The binder covers a largely helical patch on its target, an EthD domain-containing protein. Along the main helix of this patch, small alanines and glycines sit among a proline, a leucine and several charged side chains, and a neighboring helix adds a valine. The binder is an 83-residue minibinder that meets this surface with three helices of its own.

Target sequence: MLKLVAVWSAPKPEDREAFETAYANVHAPLARALPNLTSLETILVAEGLEGAEAGAYRFAIMTWPDKAALERDEQTPEWLALRADAGGMIERFGVTLVSSIGHDG

Starting binder sequence: SYAERIVRYLLEKGGSPEETADKFADVVRQFIEGIRKGEFSPEDAISKGKSYLEVLELLVEKFPDSEKLRSAYEELKEALEQQ

A model of the two together, with the target as the first chain:
Amino acid sequence: MLKLVAVWSAPKPEDREAFETAYANVHAPLARALPNLTSLETILVAEGLEGAEAGAYRFAIMTWPDKAALERDEQTPEWLALRADAGGMIERFGVTLVSSIGHDG
Amino acid sequence: SYAERIVRYLLEKGGSPEETADKFADVVRQFIEGIRKGEFSPEDAISKGKSYLEVLELLVEKFPDSEKLRSAYEELKEALEQQ
């Protein structure tokens, strides 16, 4: 299985309700609309391990059967919509988004 | 910019980038219909619409002969101005 792991930094505390609304109602549905995606897992970070500072605010784990399936999704209008929305969230909330592609380990 | 990265990658992948862009114009048109039906708060319509506009502006530049892209861009601009 091919995985994309997306890591979001935290919006300002006063913006978190708006971020969560946009994420749940707009961003996540756009990801689920990808025609070749096998699964989407979304994780809201609760705390850092062993009392450490948490390194992220949210994770998303997107799974495809293989790289060819991801590459087909990258050539869809759904991909453009999802990626445009990610850019809009970055600008609106002043957050960072780092995405990495890997394989089952 | 983030929109520039997205569009550059679409163009570099080969396949049918203009066809994909034209289908994105259809996605934008459905979004505009949603705005007109009151399916979005003004804040959400503006936020999502601005992100689509950034991508559309680059696509119109790359595919200047596409009536679908230009029409979607201009109609989206108008819809957001009414918010």
């Amino acid at each position: 299985m091919l995985k994309l792991v997306a890591v979001w930094s935290a919006p300002k505390p006063e913006d978190r309700e708006a971020f969560e609304t946009a994420y749940a109602n707009v961003h996540a549905p756009l990801a689920r609309a990808l025609p070749n995606l096998t699964s989407l897992e979304t994780i809201l970070v609760a705390e850092g391990l062993e009392g450490a500072e948490a390194g992220a605010y949210r994770f998303a784990i997107m799974t495809w059967p293989d790289k060819a399936a991801l590459e087909r999704d990258e050539q869809t209008p759904e991909w453009l919509a999802l990626r445009a929305d990610a850019g809009g969230m970055i600008e609106r909330f002043g957050v960072t988004l780092v995405s990495s592609i890997g394989h089952d380990g | 910019s983030y929109a520039e990265r997205i569009v550059r990658y679409l163009l570099e992948k080969g396949g049918s980038p203009e066809e994909t862009a034209d289908k994105f114009a259809d996605v934008v048109r459905q979004f505009i219909e949603g705005i007109r039906k009151g399916e979005f708060s003004p804040e959400d319509a503006i936020s999502k619409g601005k992100s689509y506009l950034e991508v559309l502006e680059l696509l119109v530049e790359k595919f200047p002969d596409s009536e679908k892209l230009r029409s979607a861009y201009e109609e989206l601009k108008e819809a957001l101005e009414q918010q």

Each trial applies one or more edits to the best design so far and is compared with it. All the structures here, and every gain, loss or tie, are computational estimates rather than measurements.

## Trial 1: Lys23 and Asp44

The binder gets leucine in place of Lys23 and glutamine in place of Asp44. Lys23, on helix 2, rests against target Pro77, while Asp44, on helix 3, forms a salt bridge with target Arg92.

In predicted binding, the starting design has a large advantage over this pair and is kept. The variant has no reliable placement on the target, and either edit could be responsible.

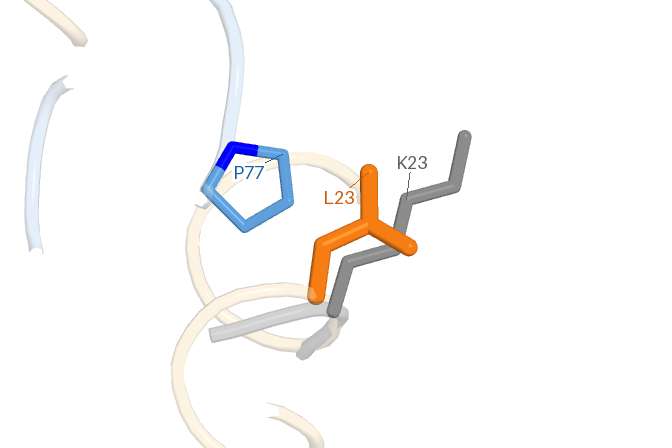
Leucine in place of Lys23 near target Pro77, overlaid on the earlier pose, with the old side chain gray, the new one orange and the target blue. These views use one predicted model apiece and draw its polar contacts as dashes; the text goes by what most predictions agree on, which may be fewer bonds.

## Trial 2: Leu59

Next comes lysine in place of Leu59, a helix 3 residue that only grazes target Leu80.

The computed result is much weaker binding, so leucine stays. No convincing complex emerges. So slight a contact hardly explains the loss, though a charge here may disturb the binder's own hydrophobic packing.

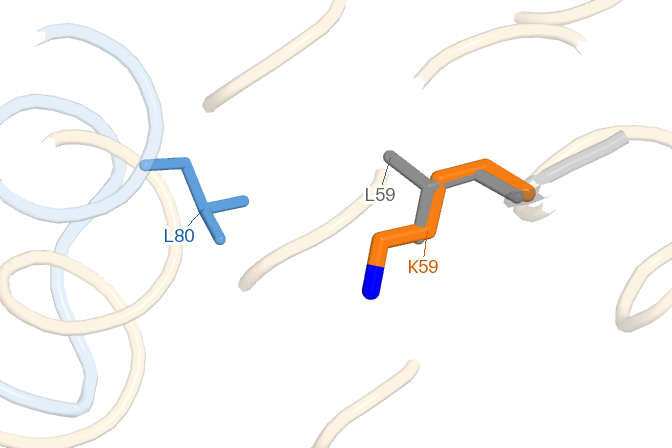
Lysine in place of Leu59 near target Leu80, overlaid on the earlier pose.

## Trial 3: Arg5 and Lys23

This trial puts methionine in place of Arg5 and phenylalanine in place of Lys23. On helix 1, Arg5 sits near another positive charge, target Arg83; Lys23 touches target Pro77.

The predicted effect on binding is strongly detrimental, and both edits are dropped. The variant's position on the target is uncertain. Any relief from charge repulsion seems to be outweighed, but the two edits cannot be judged separately.

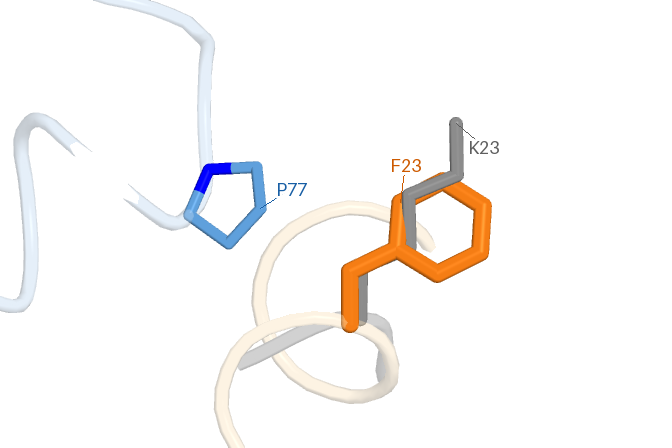
Phenylalanine in place of Lys23, beside target Pro77.

## Trial 4: Leu10

Helix 1 receives glutamate in place of Leu10, which nestles against target Leu80.

Glutamate versus leucine is a large predicted win for the starting design. The variant finds no dependable binding position. A likely reason is that a carboxylate is costly to pull out of water, and the target's leucine offers it no polar partner.

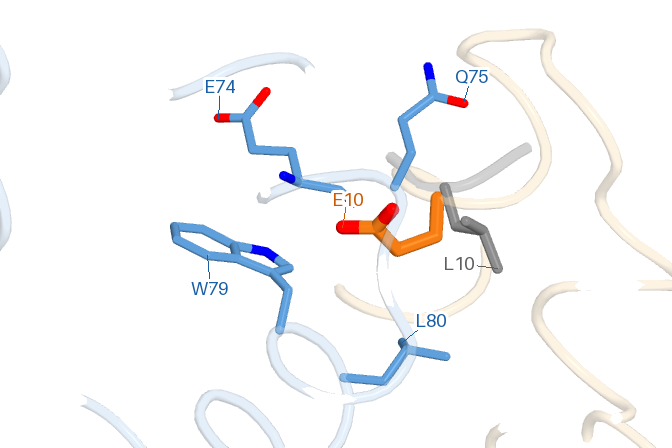
Glutamate in place of Leu10, with target Glu74, Gln75, Trp79 and Leu80.

## Trial 5: Phe24

The edit is glutamine in place of Phe24, whose ring reaches from helix 2 to target Leu80 and Ala81.

Binding is computed to be far weaker, and phenylalanine stays. With no trustworthy complex to inspect, the inference is that a flexible, polar amide cannot cover these nonpolar residues as the ring does.

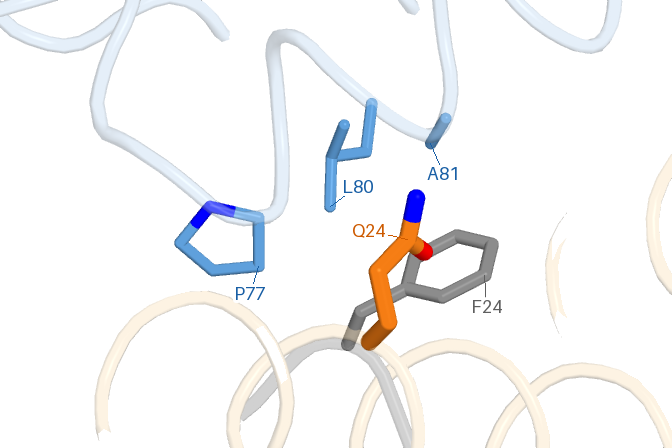
Glutamine in place of Phe24, overlaid on the earlier pose, with target Pro77, Leu80 and Ala81.

## Trial 6: Ile6

Here the binder carries arginine in place of Ile6, a helix 1 residue lying against target Arg83.

The modelled effect on binding is severely unfavorable, so the edit is discarded. No clear docking arrangement appears. Isoleucine can lean on the hydrocarbon stretch of an arginine, and the edit probably trades that fit for repulsion between positive charges.

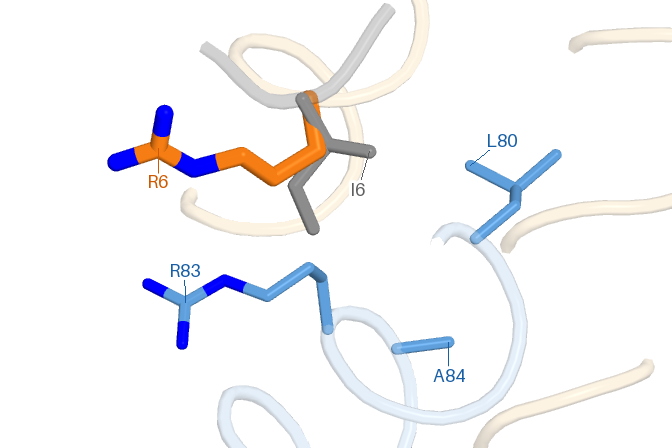
Arginine in place of Ile6, with target Leu80, Arg83 and Ala84.

## Trial 7: Tyr9 and Lys23

Aspartate in place of Tyr9 comes with tryptophan in place of Lys23. Tyr9, on helix 1, lies against target Glu74 and hydrogen-bonds to it, while Lys23 meets target Pro77.

Against this variant, the starting design keeps a wide lead in predicted binding. The new complex is too uncertain to read. Aspartate could repel Glu74, tryptophan could crowd Pro77, or both.

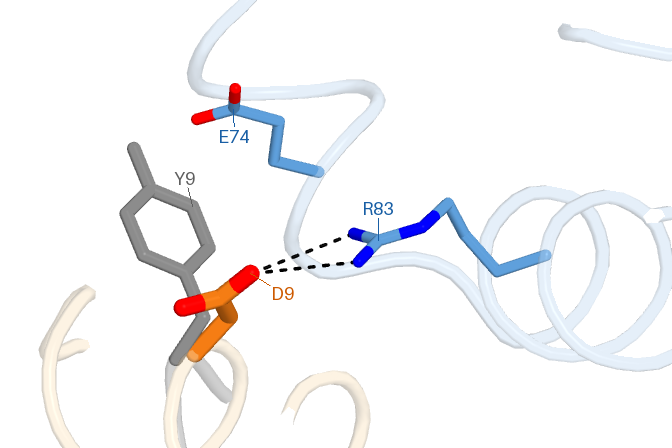
Aspartate in place of Tyr9, with target Glu74 and Arg83.

## Trial 8: Thr20

Helix 2 takes tyrosine in place of Thr20. The threonine hydrogen-bonds to the backbone of target Gln75 and fits against Thr76 and Pro77.

The calculation gives much weaker binding, and threonine is retained. The variant cannot be placed with confidence. Tyrosine also has a hydroxyl, but carries it at the far end of a ring, probably too far out for this close approach.

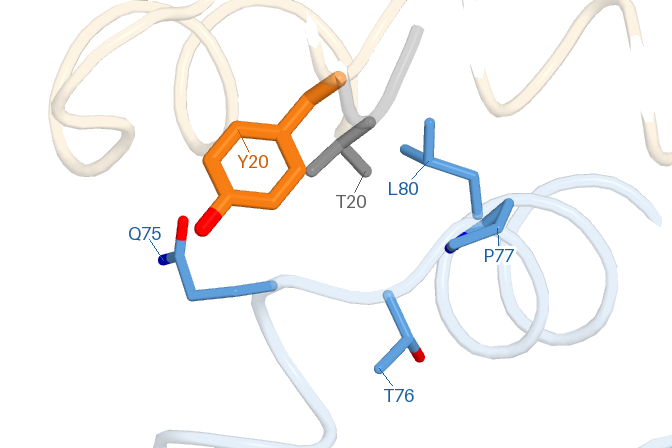
Tyrosine in place of Thr20, with target Gln75, Thr76, Pro77 and Leu80.

## Trial 9: Glu43

The edit is aspartate in place of Glu43, a helix 3 residue that leans on target Arg92 and forms a salt bridge with it.

The predicted effect on binding is about neutral, so the starting design stays. The shorter aspartate only brushes Arg92, while binder Val27 gains a contact with target Pro77. This salt bridge appears dispensable, as exposed charge pairs often are.

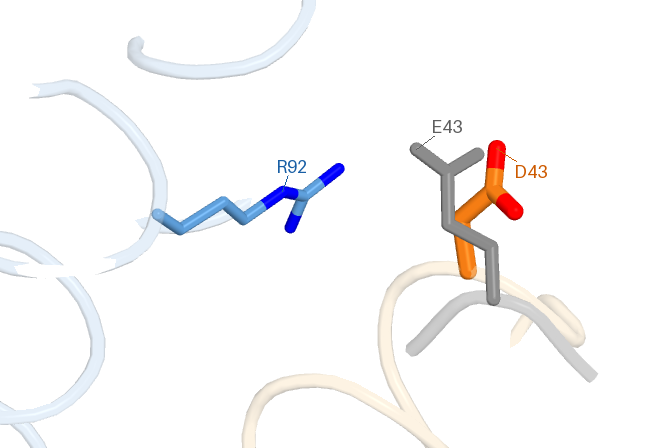
Aspartate in place of Glu43, beside target Arg92.

## Trial 10: Ser51

This trial puts glycine in place of Ser51, which sits on helix 3 against target Ala84.

Compared with the starting design, the predicted binding advantage goes to the variant, which becomes the best design so far. Gly51 only skims target Ala84 and Gly88. Elsewhere, binder Ser47 gains a hydrogen bond to the Gly88 backbone, binder Phe40 reaches target Val26, and binder Glu43 loses its packing and salt bridge with Arg92. Glycine usually costs a helix some stability, but removing the side chain may let helix 3 settle better on this low-relief surface.

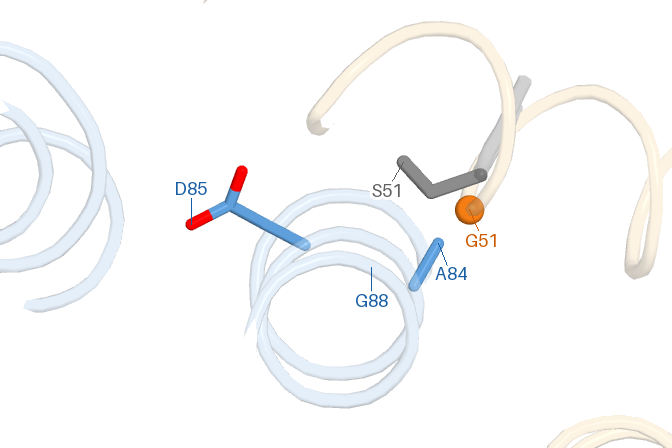
Glycine in place of Ser51, with target Ala84, Asp85 and Gly88.

## Trial 11: Glu43 and Glu54

Helix 3 gets tryptophan in place of Glu43 and arginine in place of Glu54. Glu43 now hardly reaches target Arg92, and Glu54 lies near the like charge of target Glu91.

Computed binding is essentially unaltered, and neither edit is kept. Trp43 makes only glancing contact with Arg92, while Arg54 forms a salt bridge with Glu91. Water may screen that attraction, or the edits may offset each other.

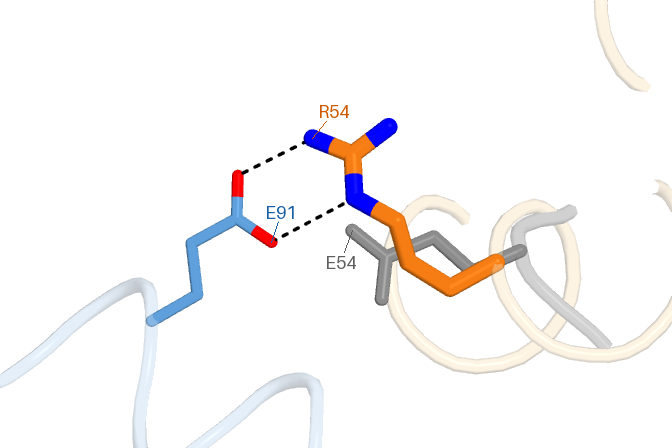
Arginine in place of Glu54, beside target Glu91.

## Trial 12: Leu10 and Lys23

The edits are isoleucine in place of Leu10 and leucine in place of Lys23. The original residues contact target Leu80 and Pro77, respectively.

The expected effect on binding is highly detrimental, and both are dropped. No reliable bound arrangement is found. Isoleucine branches closer to the backbone and may fit poorly, but Leu23 also features in the loss in trial 1, so the cause remains open.

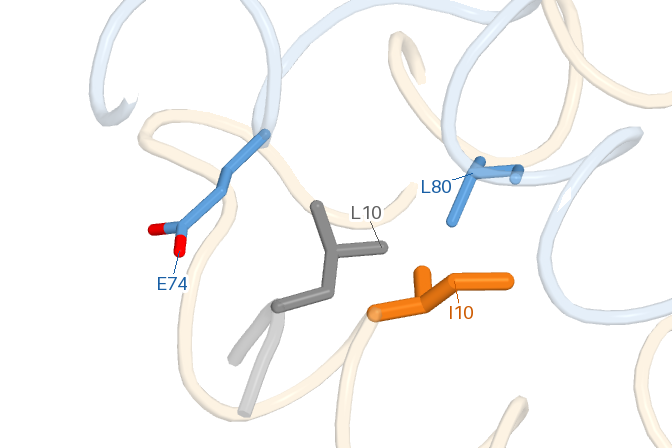
Isoleucine in place of Leu10, with target Glu74 and Leu80.

## Trial 13: Lys48 and Gly51

Helix 3 receives proline in place of Lys48 and alanine in place of Gly51. Lys48 rests on target Val26, and Gly51 lightly touches target Ala84 and Gly88.

Versus the best design so far, the variant has the advantage in predicted binding, and both edits carry forward. Pro48 keeps the Val26 contact, and Ala51 sits against Ala84. Binder Asp44 exchanges its Arg92 salt bridge for a hydrogen bond to target Asn25, while the backbone of binder Glu43 hydrogen-bonds to Arg92. Binder Val27 meets target Pro77, and binder Val55 leaves Ala84. Proline can bend a helix, which might explain these scattered shifts, but neither edit can take the credit alone.

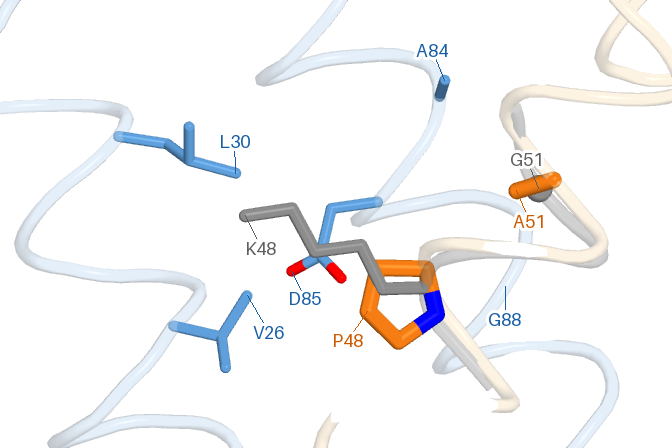
Proline in place of Lys48 and alanine in place of Gly51, with target Val26, Leu30, Ala84, Asp85 and Gly88.

## Trial 14: Tyr2 and Asp44

Phenylalanine in place of Tyr2 is paired with serine in place of Asp44. On helix 1, Tyr2 hydrogen-bonds to target Arg83 and lies across Arg83, Ala86, Gly87 and Ile90. Asp44 hydrogen-bonds to target Asn25.

The pair is computed to bind far more weakly, so neither edit survives. The variant lacks a well-defined position on the target. Losing the tyrosine hydroxyl plausibly removes an anchor to Arg83, though the shorter, uncharged serine may also contribute.

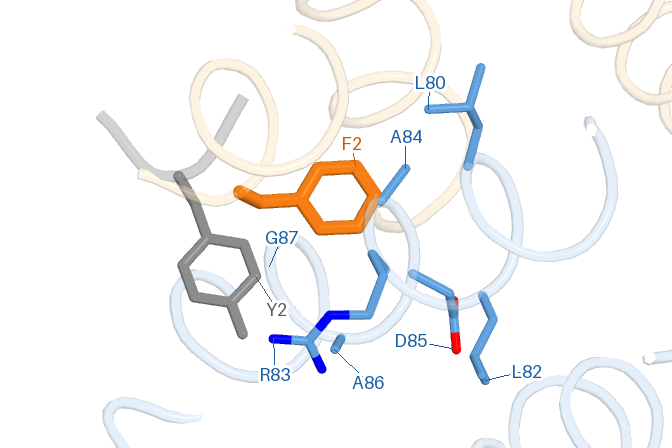
Phenylalanine in place of Tyr2, overlaid on the earlier pose, with target residues including Arg83, Ala86 and Gly87.

## Trial 15: Pro48 and Ala51

This trial puts glutamine in place of Pro48 and glycine in place of Ala51. The outgoing residues touch target Val26 and Ala84, respectively.

The predicted effect on binding is favorable, making this the best design so far. Gln48 still contacts Val26, and Gly51 just grazes Ala84 and Gly88. Binder Asp44 regains its salt bridge to target Arg92, and binder Val55 returns to Ala84. The binder loses the contacts of Val27 with Pro77 and Phe40 with Val26, along with the Glu43 backbone bond to Arg92. Glutamine may suit the helix while preserving the Val26 contact, but this mixed exchange does not clearly explain the gain.

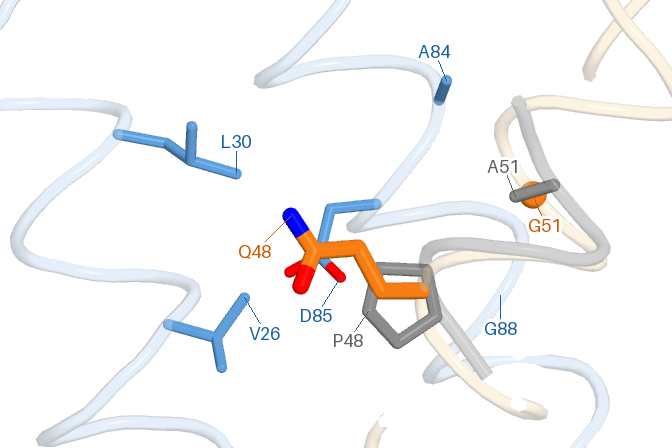
Glutamine in place of Pro48 and glycine in place of Ala51, with target Val26, Leu30, Ala84, Asp85 and Gly88.

## Trial 16: Ile35 and Phe40

The binder gets valine in place of Ile35, on helix 2, and tyrosine in place of Phe40, in a loop. Neither original residue now touches the target consistently.

Against the best design so far, predicted binding is roughly a tie, and the edits are left out. The new residues make no lasting target contact either, which probably explains why these conservative changes matter little.

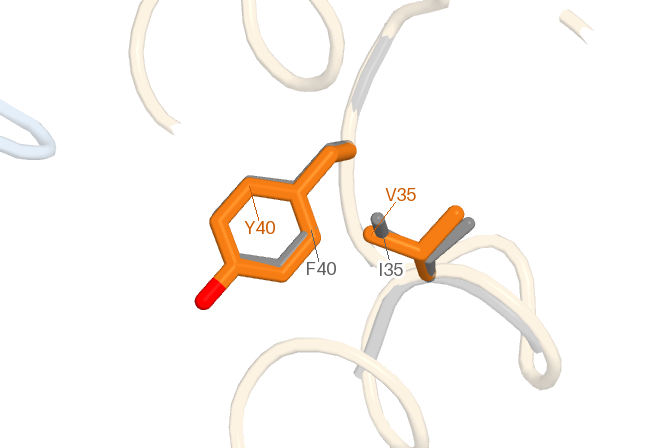
Tyrosine in place of Phe40 and valine in place of Ile35, with no target residue close enough to show.

## The best design overall

The design from trial 15 comes out on top, with predicted binding far better than at the start. It differs from the starting binder only by glutamine in place of Lys48 and glycine in place of Ser51.

Final binder sequence: SYAERIVRYLLEKGGSPEETADKFADVVRQFIEGIRKGEFSPEDAISQGKGYLEVLELLVEKFPDSEKLRSAYEELKEALEQQ

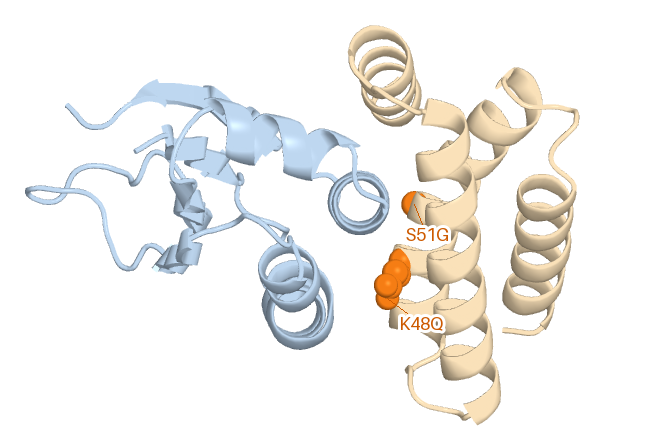
The final complex, with the target pale blue, the binder pale orange and the changes at positions 48 and 51 as orange spheres.

## What this target wants from a binder

The predictions favor preserving the fit of helices 1 and 2. That means hydrophobic Ile6 against target Arg83, Leu10 and Phe24 around target Leu80, and compact Thr20 bonded to the backbone of target Gln75. Charge at binder positions 6, 10 or 59, an amide at 24 and a large ring at 20 are changes to avoid, since each alone sharply weakens predicted binding. Binder Tyr2 and Tyr9, with their hydrogen-bonding rings, and Lys23 also look worth keeping, although they are changed only in paired edits.

The predicted gains lie on helix 3. Position 51 favors a very small residue facing target Ala84 and Gly88: glycine beats serine, and alanine appears in an improved pair. With glycine there, the successive gains place glutamine above lysine at position 48, next to target Val26.

Salt bridges at the rim seem to count for less. Predicted binding can improve as a bridge to target Arg92 disappears, and the variant that adds one to Glu91 only ties. Overall, the predictions favor snug nonpolar packing, well-placed hydrogen bonds and little bulk opposite the target's small residues.